# Nanobody substitutions at the surface of Tae4

The binder covered a patch of Tae4, a type VI secretion system amidase effector from the Telluria group. The patch comprised a largely hydrophobic helix near the start of the chain, the following loop, an acidic helical stretch, and neighbouring helix and loop residues.

Target sequence: MRPPLLTVMMHYPNRIKREDLYADIGWNDLVDNKAYNDTCAIRMSYGLLMAGVSLPGARMKAKAGVLKGRYMEPGQARLSNILRQQWGAPEVYKGEHAARNGIGLRTGVVSFFRIGGGHGGHIDLVVHKPGGRFQDCARVCFWDSETIWFWPLT

Starting nanobody (VHH, 121 residues): QVQLVESGGGLVQAGGSLRLSCAASGYNSSILNIGWFRQAPGKEREGVAAMIDSLNITLYADSVKGRFTISRDKGKNTVYLQMDSLKPEDTATYYCAAWVYYGNSLLYFQWGQGTQVTVSS

A model of the two together, with the target as the first chain:
Amino acid sequence: MRPPLLTVMMHYPNRIKREDLYADIGWNDLVDNKAYNDTCAIRMSYGLLMAGVSLPGARMKAKAGVLKGRYMEPGQARLSNILRQQWGAPEVYKGEHAARNGIGLRTGVVSFFRIGGGHGGHIDLVVHKPGGRFQDCARVCFWDSETIWFWPLT
Amino acid sequence: QVQLVESGGGLVQAGGSLRLSCAASGYNSSILNIGWFRQAPGKEREGVAAMIDSLNITLYADSVKGRFTISRDKGKNTVYLQMDSLKPEDTATYYCAAWVYYGNSLLYFQWGQGTQVTVSS
Repeated sequence: MRPPLLTVMMHYPNRIKREDLYADIGWNDLVDNKAYNDTCAIRMSYGLLMAGVSLPGARMKAKAGVLKGRYMEPGQARLSNILRQQWGAPEVYKGEHAARNGIGLRTGVVSFFRIGGGHGGHIDLVVHKPGGRFQDCARVCFWDSETIWFWPLT
Repeated sequence: QVQLVESGGGLVQAGGSLRLSCAASGYNSSILNIGWFRQAPGKEREGVAAMIDSLNITLYADSVKGRFTISRDKGKNTVYLQMDSLKPEDTATYYCAAWVYYGNSLLYFQWGQGTQVTVSS
């Protein structure tokens, strides 16, 4: 079952510095580990878990804080596949034009694959700002990605 | 620790209005997001309205869009929920809730004790 956008956003740690987030969940030992510099999937895991979404197959246990003992997924692509199993197939778009047209003014979870044609990925929330402008992401959008997955949340 | 105190609940006829208040007090901490949840008997607690300060956006549940308005008095750390065109289906206990960052990297979700809203037909 997909959570409402509001519930995920209420718990989404978009402003918390990486060091403070990792301290909260008991991962101080990973702050200096470059393999864990990218926090997007951990932040999404945090918001989803707090909104009551289970993440079966997530690899890393929170060691402290309100999520102590819960498993979080640090990988964007792997988290996206967990959500595919939990929520069913996403809407799949190839390139920016298709994604913007297809998503329209809707909001939800977005996952960017191969940012700028490279190896990077990002997962985030698409939100609709008051005034009817193009929606932004809660942290950052990468519309120049080769493939973009989208699950609407209302 | 942040304390949240709701007020303004009561009994109102369908079509009427109520304004809920949530006074926030406590430590020198940061409220990251603040909003309203509700729980009707036999149902799960659900989000109603929220202010996401980091993005300067406001979110509403679809069931209340156009009828409810969340606002804040920044000088008093008070958050309001203006509820117009009330329906019997809005009958619930309404909770103020805050996502709080208390120094030293402690994150927590704080609940108020709730205020009852009953809408009669």

Numbering runs sequentially along each chain rather than following an antibody scheme. All structures were predicted, and every outcome reflects a computed assessment of the interface rather than a measurement.

At the start, the binder's CDR2 lay against target Leu5, Leu6, Met9 and Met10, and CDR1 also reached these methionines. CDR3 met target His11, Ile16, Asp20, Asp24, Tyr46 and Met50. Substitutions are all in the binder. Each design was built on and compared with the best so far, called the reference, initially the starting nanobody.

## 1. S54V

S54V, in CDR2, gave a far poorer predicted binder. Ser54 had hydrogen-bonded to target Asn14 and rested against Arg15, whereas valine made no lasting contact. The binder shifted, separating its Leu32 from target Ile16 and its Asn33 from the backbone of target Met9 and Met10. A small hydroxyl side chain probably suited this polar loop better than a branched hydrocarbon. The reference was unchanged.

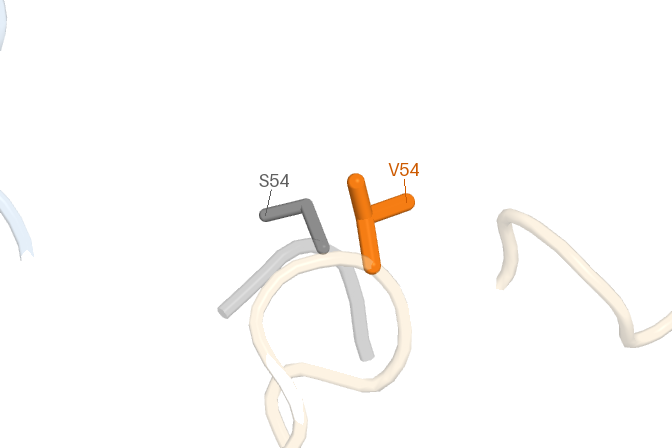
S54V, with the old binder laid onto the new pose and the old side chain gray, the new one orange; target residues, blue in the close-ups, are too distant to be drawn here. Here and below, any dashes link polar atoms that lie close in one sampled model; the text counts only contacts that most of the models share.

## 2. L32Q/I52G/Y108F

L32Q/I52G/Y108F came out far behind in the prediction and was discarded. Leu32 in CDR1 had contacted target Ile16, and Ile52 in CDR2 had lain against Met9 and Met10; Tyr108 in CDR3 had no consistent partner. The new binder could not be placed with confidence. Losing hydrophobic contact at positions 32 and 52 was a plausible cause, but the substitutions were not separated.

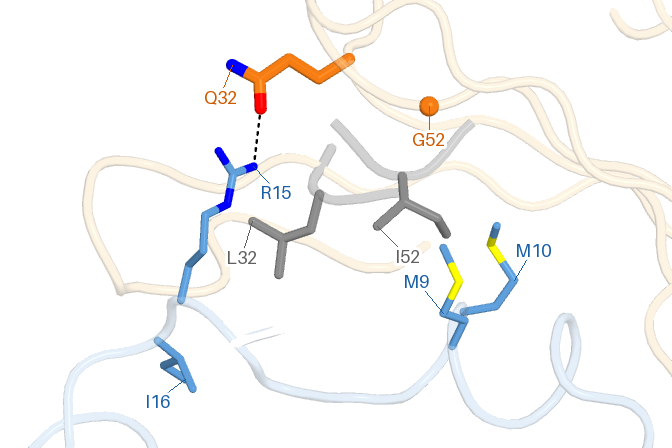
I52G and L32Q with target Met9, Met10, Arg15 and Ile16.

## 3. I52Y

With I52Y alone, the nanobody was predicted to bind far more weakly. Tyrosine did not maintain the isoleucine's contacts with target Met9 and Met10. The pose moved, again breaking the Leu32 contact and the Asn33 hydrogen bonds in the binder's CDR1. The space beside the methionines seemed better suited to a compact aliphatic group than to a large ring, and Ile52 was retained.

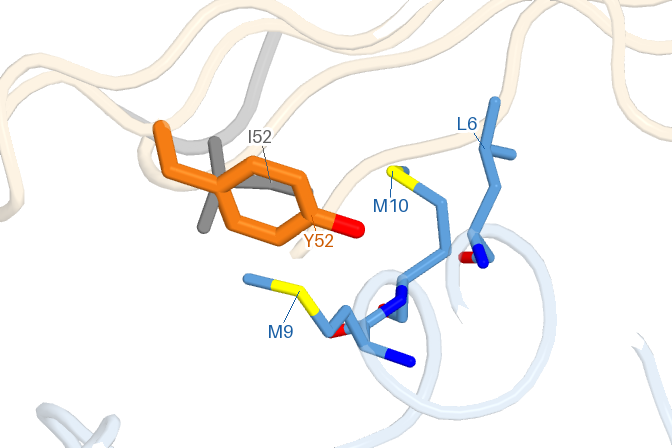
I52Y with target Leu6, Met9 and Met10.

## 4. A50M/I52F/W99F

A50M/I52F/W99F was a much poorer predicted binder and was not adopted. In CDR2, Met50 added target Met9 to the alanine's contacts with Leu6 and Met10, while Phe52 kept Met9 but exchanged Met10 for Asn14. In CDR3, Phe99 retained target His11 and Tyr46 but lost the tryptophan's contact with target Met50. Enlarging neighbouring CDR2 residues may have crowded the helix, although no single substitution could be blamed.

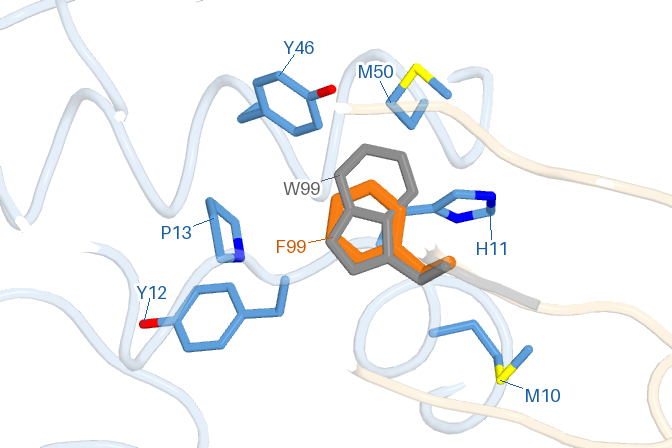
W99F with target Met10, His11, Tyr12, Pro13, Tyr46 and Met50.

## 5. F109M

F109M, in CDR3, came out ahead in the prediction and became the reference. Methionine touched target Met10 and His11, as phenylalanine had. Binder Trp99 gained contact with Met10, while Asn33 lost its hydrogen bond to target Met9 and Ile57 left target Val127. A flexible hydrophobic chain may have fitted around Met10 more easily than a rigid ring, though the contacts alone did not establish this.

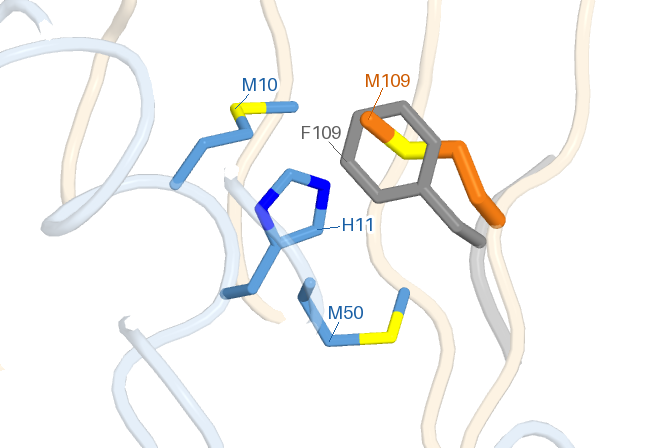
F109M with target Met10, His11 and Met50.

## 6. Y101V

Y101V left predicted binding essentially unchanged, so the reference stood. Tyr101 in CDR3 had contacted target Ile16 and Asp20 and hydrogen-bonded to the latter; valine engaged neither consistently. Binder Ser105 now met Asp20, and Leu55 met target Lys129. Either these contacts compensated, or the tyrosine had contributed little.

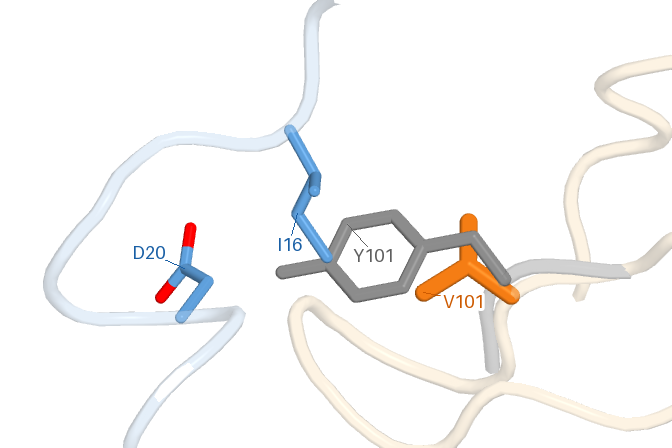
Y101V with target Ile16 and Asp20.

## 7. I52R

Predicted binding was far weaker after I52R, which was rejected. Ile52 had rested on target Met9, and with arginine no reliable arrangement of the complex emerged. A long, charged side chain is costly to bury against a hydrophobic helix. Together with the glycine, tyrosine and phenylalanine variants, this suggested that position 52 needed a moderately sized aliphatic residue.

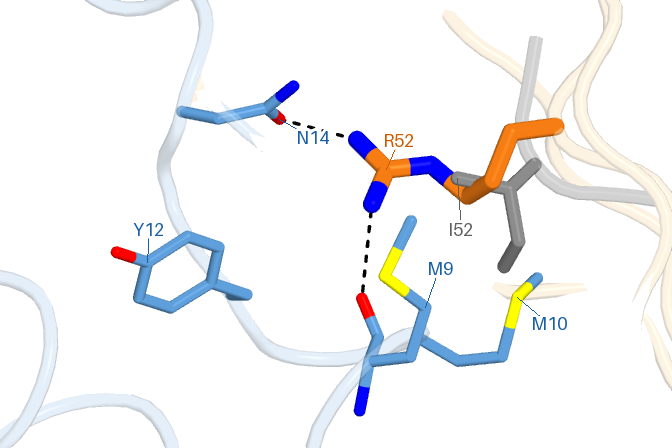
I52R with target Met9, Met10, Tyr12 and Asn14.

## 8. I57L/W99F/Y101Q

I57L/W99F/Y101Q was predicted to bind more tightly and became the reference, with F109M retained. In CDR2, Leu57 contacted target Val127 where isoleucine had touched Pro130. The smaller ring of Phe99 kept target His11 and Tyr46, gave up Met10 and Met50, and gained Pro13. Gln101 preserved a hydrogen bond to target Asp20 without the tyrosine's packing. Binder Asn33 also recovered its bond to the target Met9 backbone, and Leu55 reached target Lys129.

The lighter CDR3 side chains may have let the binder settle better, but the gain belonged to the combination. It did suggest that W99F was not the main liability in design 4.

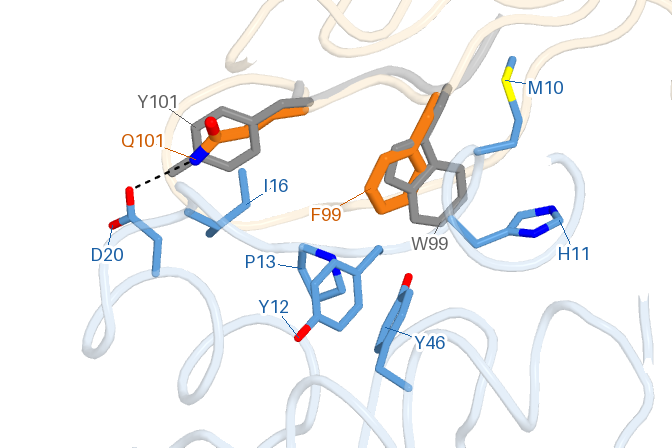
W99F and Y101Q with target Met10, His11, Pro13, Ile16, Asp20 and Tyr46.

## 9. L59V/S105H/M109Y

L59V/S105H/M109Y fell far behind in the prediction and was dropped. Val59 in CDR2 still met target Leu6 and Met9, and Tyr109 still met Met10 and His11. His105 in CDR3 kept target Ala23 and added Asp20, but lacked the serine's main-chain hydrogen bond with Asp24. Binder Phe99 also left target Pro13. The missing bond, shorter residue 59 or returning ring at 109 could each have contributed.

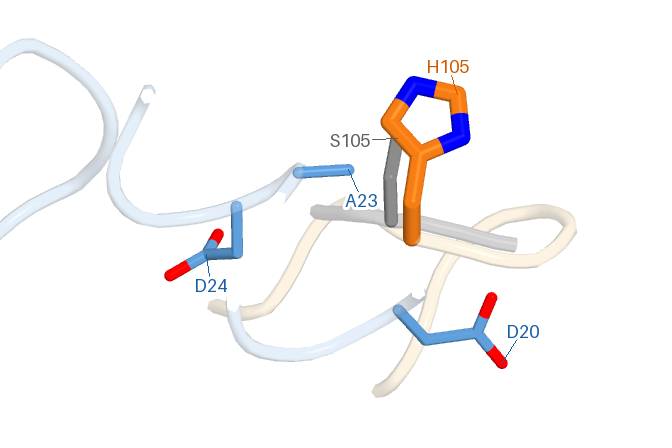
S105H with target Asp20, Ala23 and Asp24.

## 10. N33Y/I34L/N104L

N33Y/I34L/N104L produced a poorer predicted binder, and the reference was kept. Asn33 had hydrogen-bonded to the backbone of target Met9 and Met10. Tyrosine instead lay against those residues and bonded to target Asn14 and the Tyr12 backbone, while binder Ser54 lost its bond to Asn14. Positions 34 and 104 only grazed target Met10 and Asp20, respectively, before and after. The rearranged hydrogen bonds were therefore the likeliest cause, although N33Y was not tested alone.

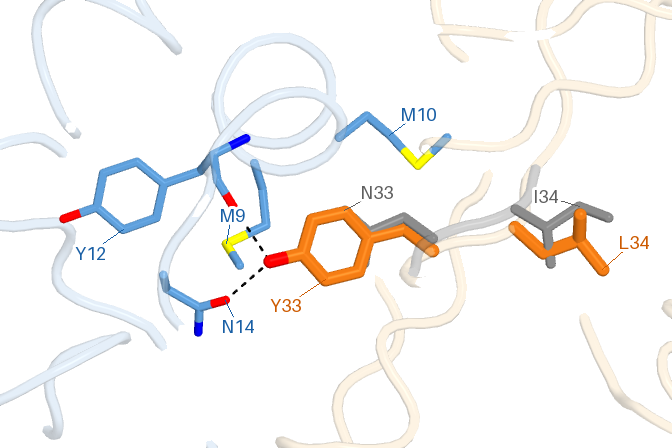
N33Y and I34L with target Met9, Met10, Tyr12 and Asn14.

## 11. L59I/F99Y/L107N

The L59I/F99Y/L107N design was predicted to bind much more weakly and was set aside. Ile59 preserved the contacts with target Leu6 and Met9. Tyr99 hydrogen-bonded to target Tyr46, but lost the phenylalanine's packing against His11, Pro13 and Tyr46. Asn107 in CDR3 kept target Ile16 and a backbone bond to Asp24, without the leucine's packing on Asp24 and Tyr46. Binder Asn33 and Ser105 lost their bonds to target Met9 and Asp24, respectively. Added polarity in CDR3 may have cost more in packing than it returned.

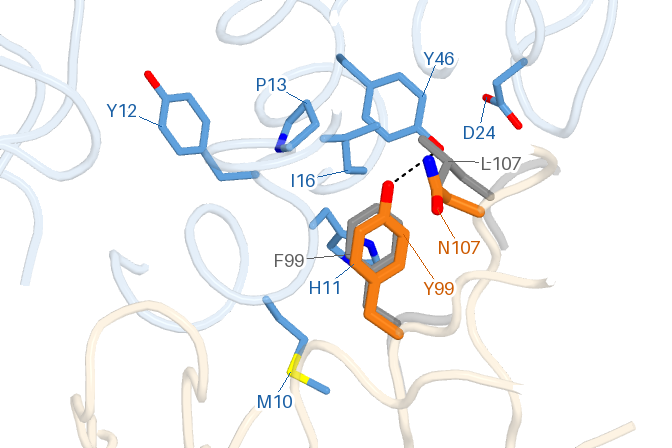
L107N and F99Y with target His11, Pro13, Ile16, Asp24 and Tyr46.

## 12. G35N

G35N, in CDR1, gave a far poorer predicted binder and was not kept. Glycine had only brushed target Met10, whereas asparagine pressed against it. Binder Ala50 gained contact with Met10, but Met109 lost it, Phe99 left target Pro13, and Asn33 lost its bond to target Met9. Glycine probably left room for the methionine, so that adding a side chain disturbed the surrounding fit.

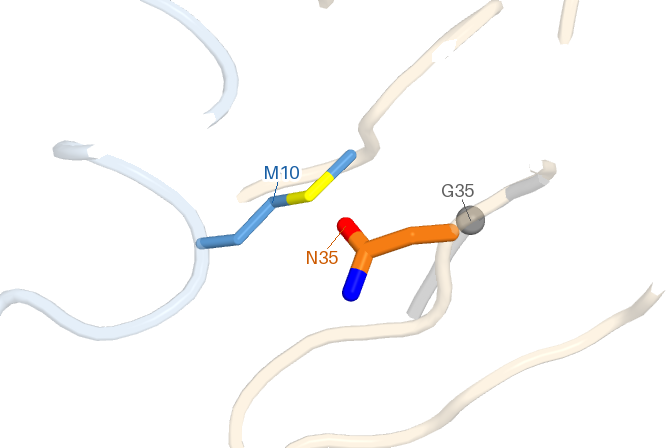
G35N with target Met10.

## 13. N104M

With N104M, the prediction was about level and the reference remained. Both side chains made only marginal contact with target Asp20. This CDR3 position apparently lay at the rim, where polar and hydrophobic residues served similarly.

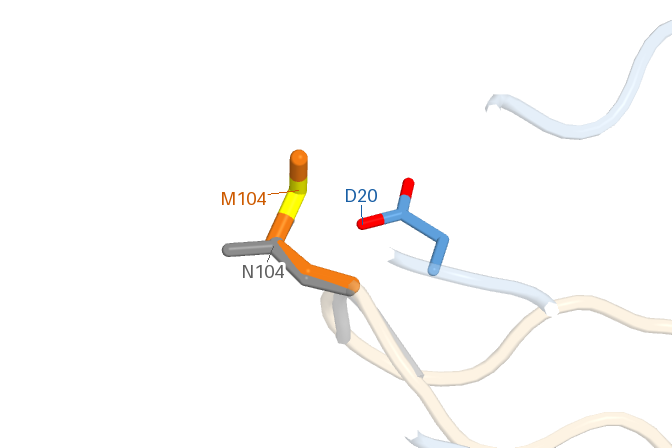
N104M with target Asp20.

## 14. G35M/A50I/Q101L

G35M/A50I/Q101L came out well behind, a large predicted loss, and was discarded. Previously, Gly35 had skirted target Met10, Ala50 had touched Leu6 and Gln101 had bonded to Asp20; afterwards, no dependable pose was found. Leucine could not supply that hydrogen bond, but design 6 had tolerated its removal. Added bulk at positions 35 and 50 was thus the more plausible cause.

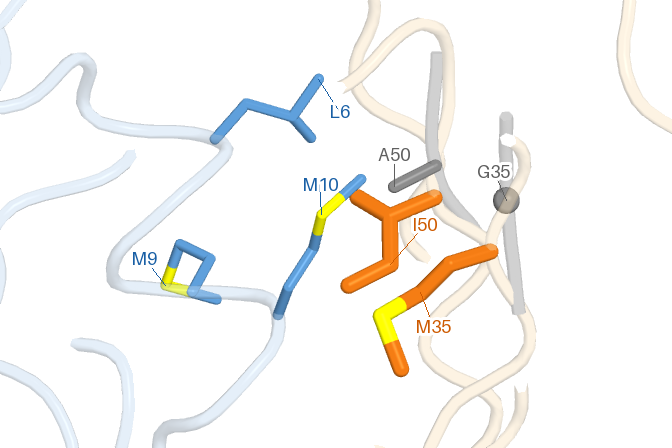
A50I and G35M with target Leu6, Met9 and Met10.

## 15. A97D

A97D, at the base of CDR3, weakened predicted binding and was rejected. Alanine had scarcely reached target Met10. Aspartate contacted it directly, while binder Met109 moved from Met10 to target Met50. A carboxylate was probably a poor neighbour for the nonpolar methionine and may have displaced a better one.

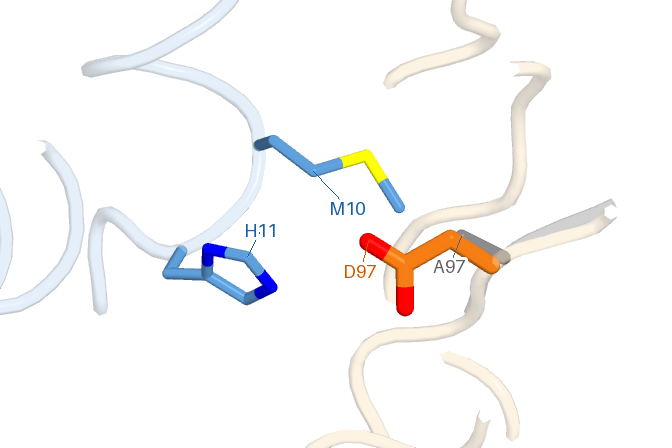
A97D with target Met10 and His11.

## 16. N56D

N56D made no appreciable difference to predicted binding and was not carried forward. Asn56 in CDR2 had lightly touched target Pro130, and aspartate had no persistent partner. The charge was presumably tolerated because it sat outside the packed interface.

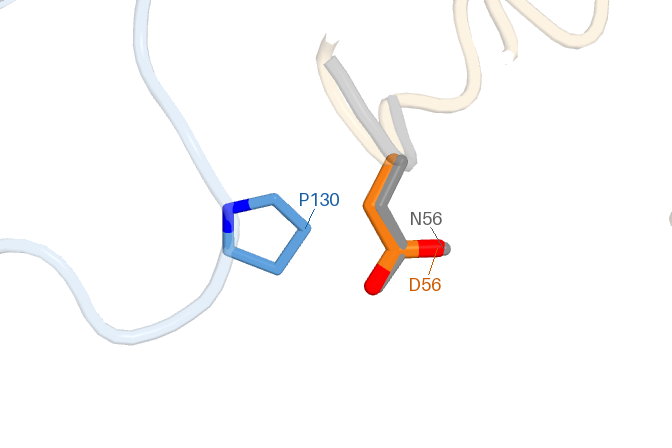
N56D with target Pro130.

## 17. L59F

L59F came out behind in the prediction, leaving the reference in place. Phenylalanine added target Leu5 to the leucine's contacts with Leu6 and Met9. Binder Leu55 exchanged target Lys129 for Asn14, Leu57 gained target Pro130, and Phe99 lost target Pro13. The larger ring may have reached more of the helix at the expense of the fit elsewhere.

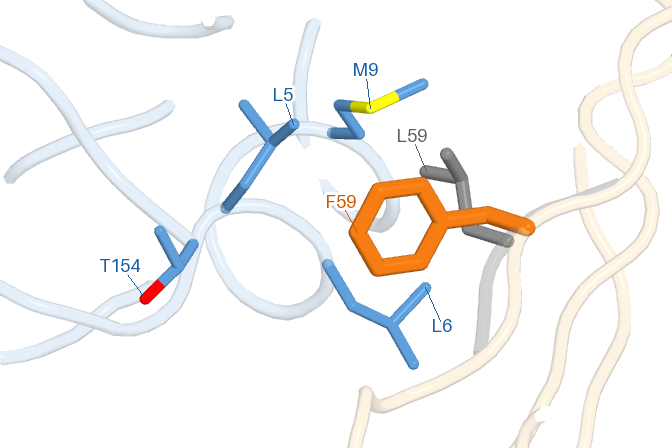
L59F with target Leu5, Leu6, Met9 and Thr154.

## Final design and target preferences

The best overall was design 8, carrying I57L/W99F/Y101Q/F109M. It was a far better predicted binder than the starting nanobody, with a confidently modelled interface.

Final sequence: QVQLVESGGGLVQAGGSLRLSCAASGYNSSILNIGWFRQAPGKEREGVAAMIDSLNLTLYADSVKGRFTISRDKGKNTVYLQMDSLKPEDTATYYCAAFVQYGNSLLYMQWGQGTQVTVSS

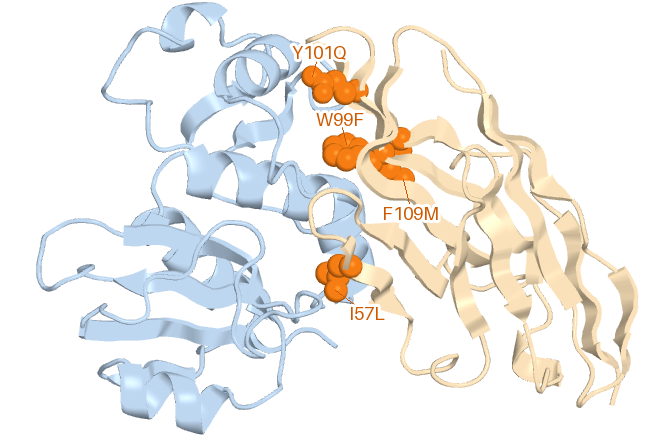
The whole final complex, with the target pale blue, the binder pale orange and side chains that differ from the start as orange spheres.

The predictions favored a close, uncrowded hydrophobic fit around target Leu6, Met9 and Met10. Binder Ile52 and Leu59 supplied aliphatic contact, with framework Phe37 and flexible Met109 against Met10. Gly35, Ala50 and Ala97 appeared best left small. In CDR3, nonpolar Phe99 and Leu107 covered target His11, Pro13, Ile16 and Tyr46, with Leu32 from CDR1 also on Ile16.

The favored polar contacts ran from binder Asn33 to the target Met9 and Met10 backbone, from Ser54 to target Asn14, and from the main chain of Ser105 and Leu107 to target Asp24. Binder positions 56, 101 and 104 tolerated the single substitutions tried. The predictions argued against aromatic or charged residues at position 52, valine at 54, a ring at 59, and added bulk or charge beside target Met10, even where these created new contacts.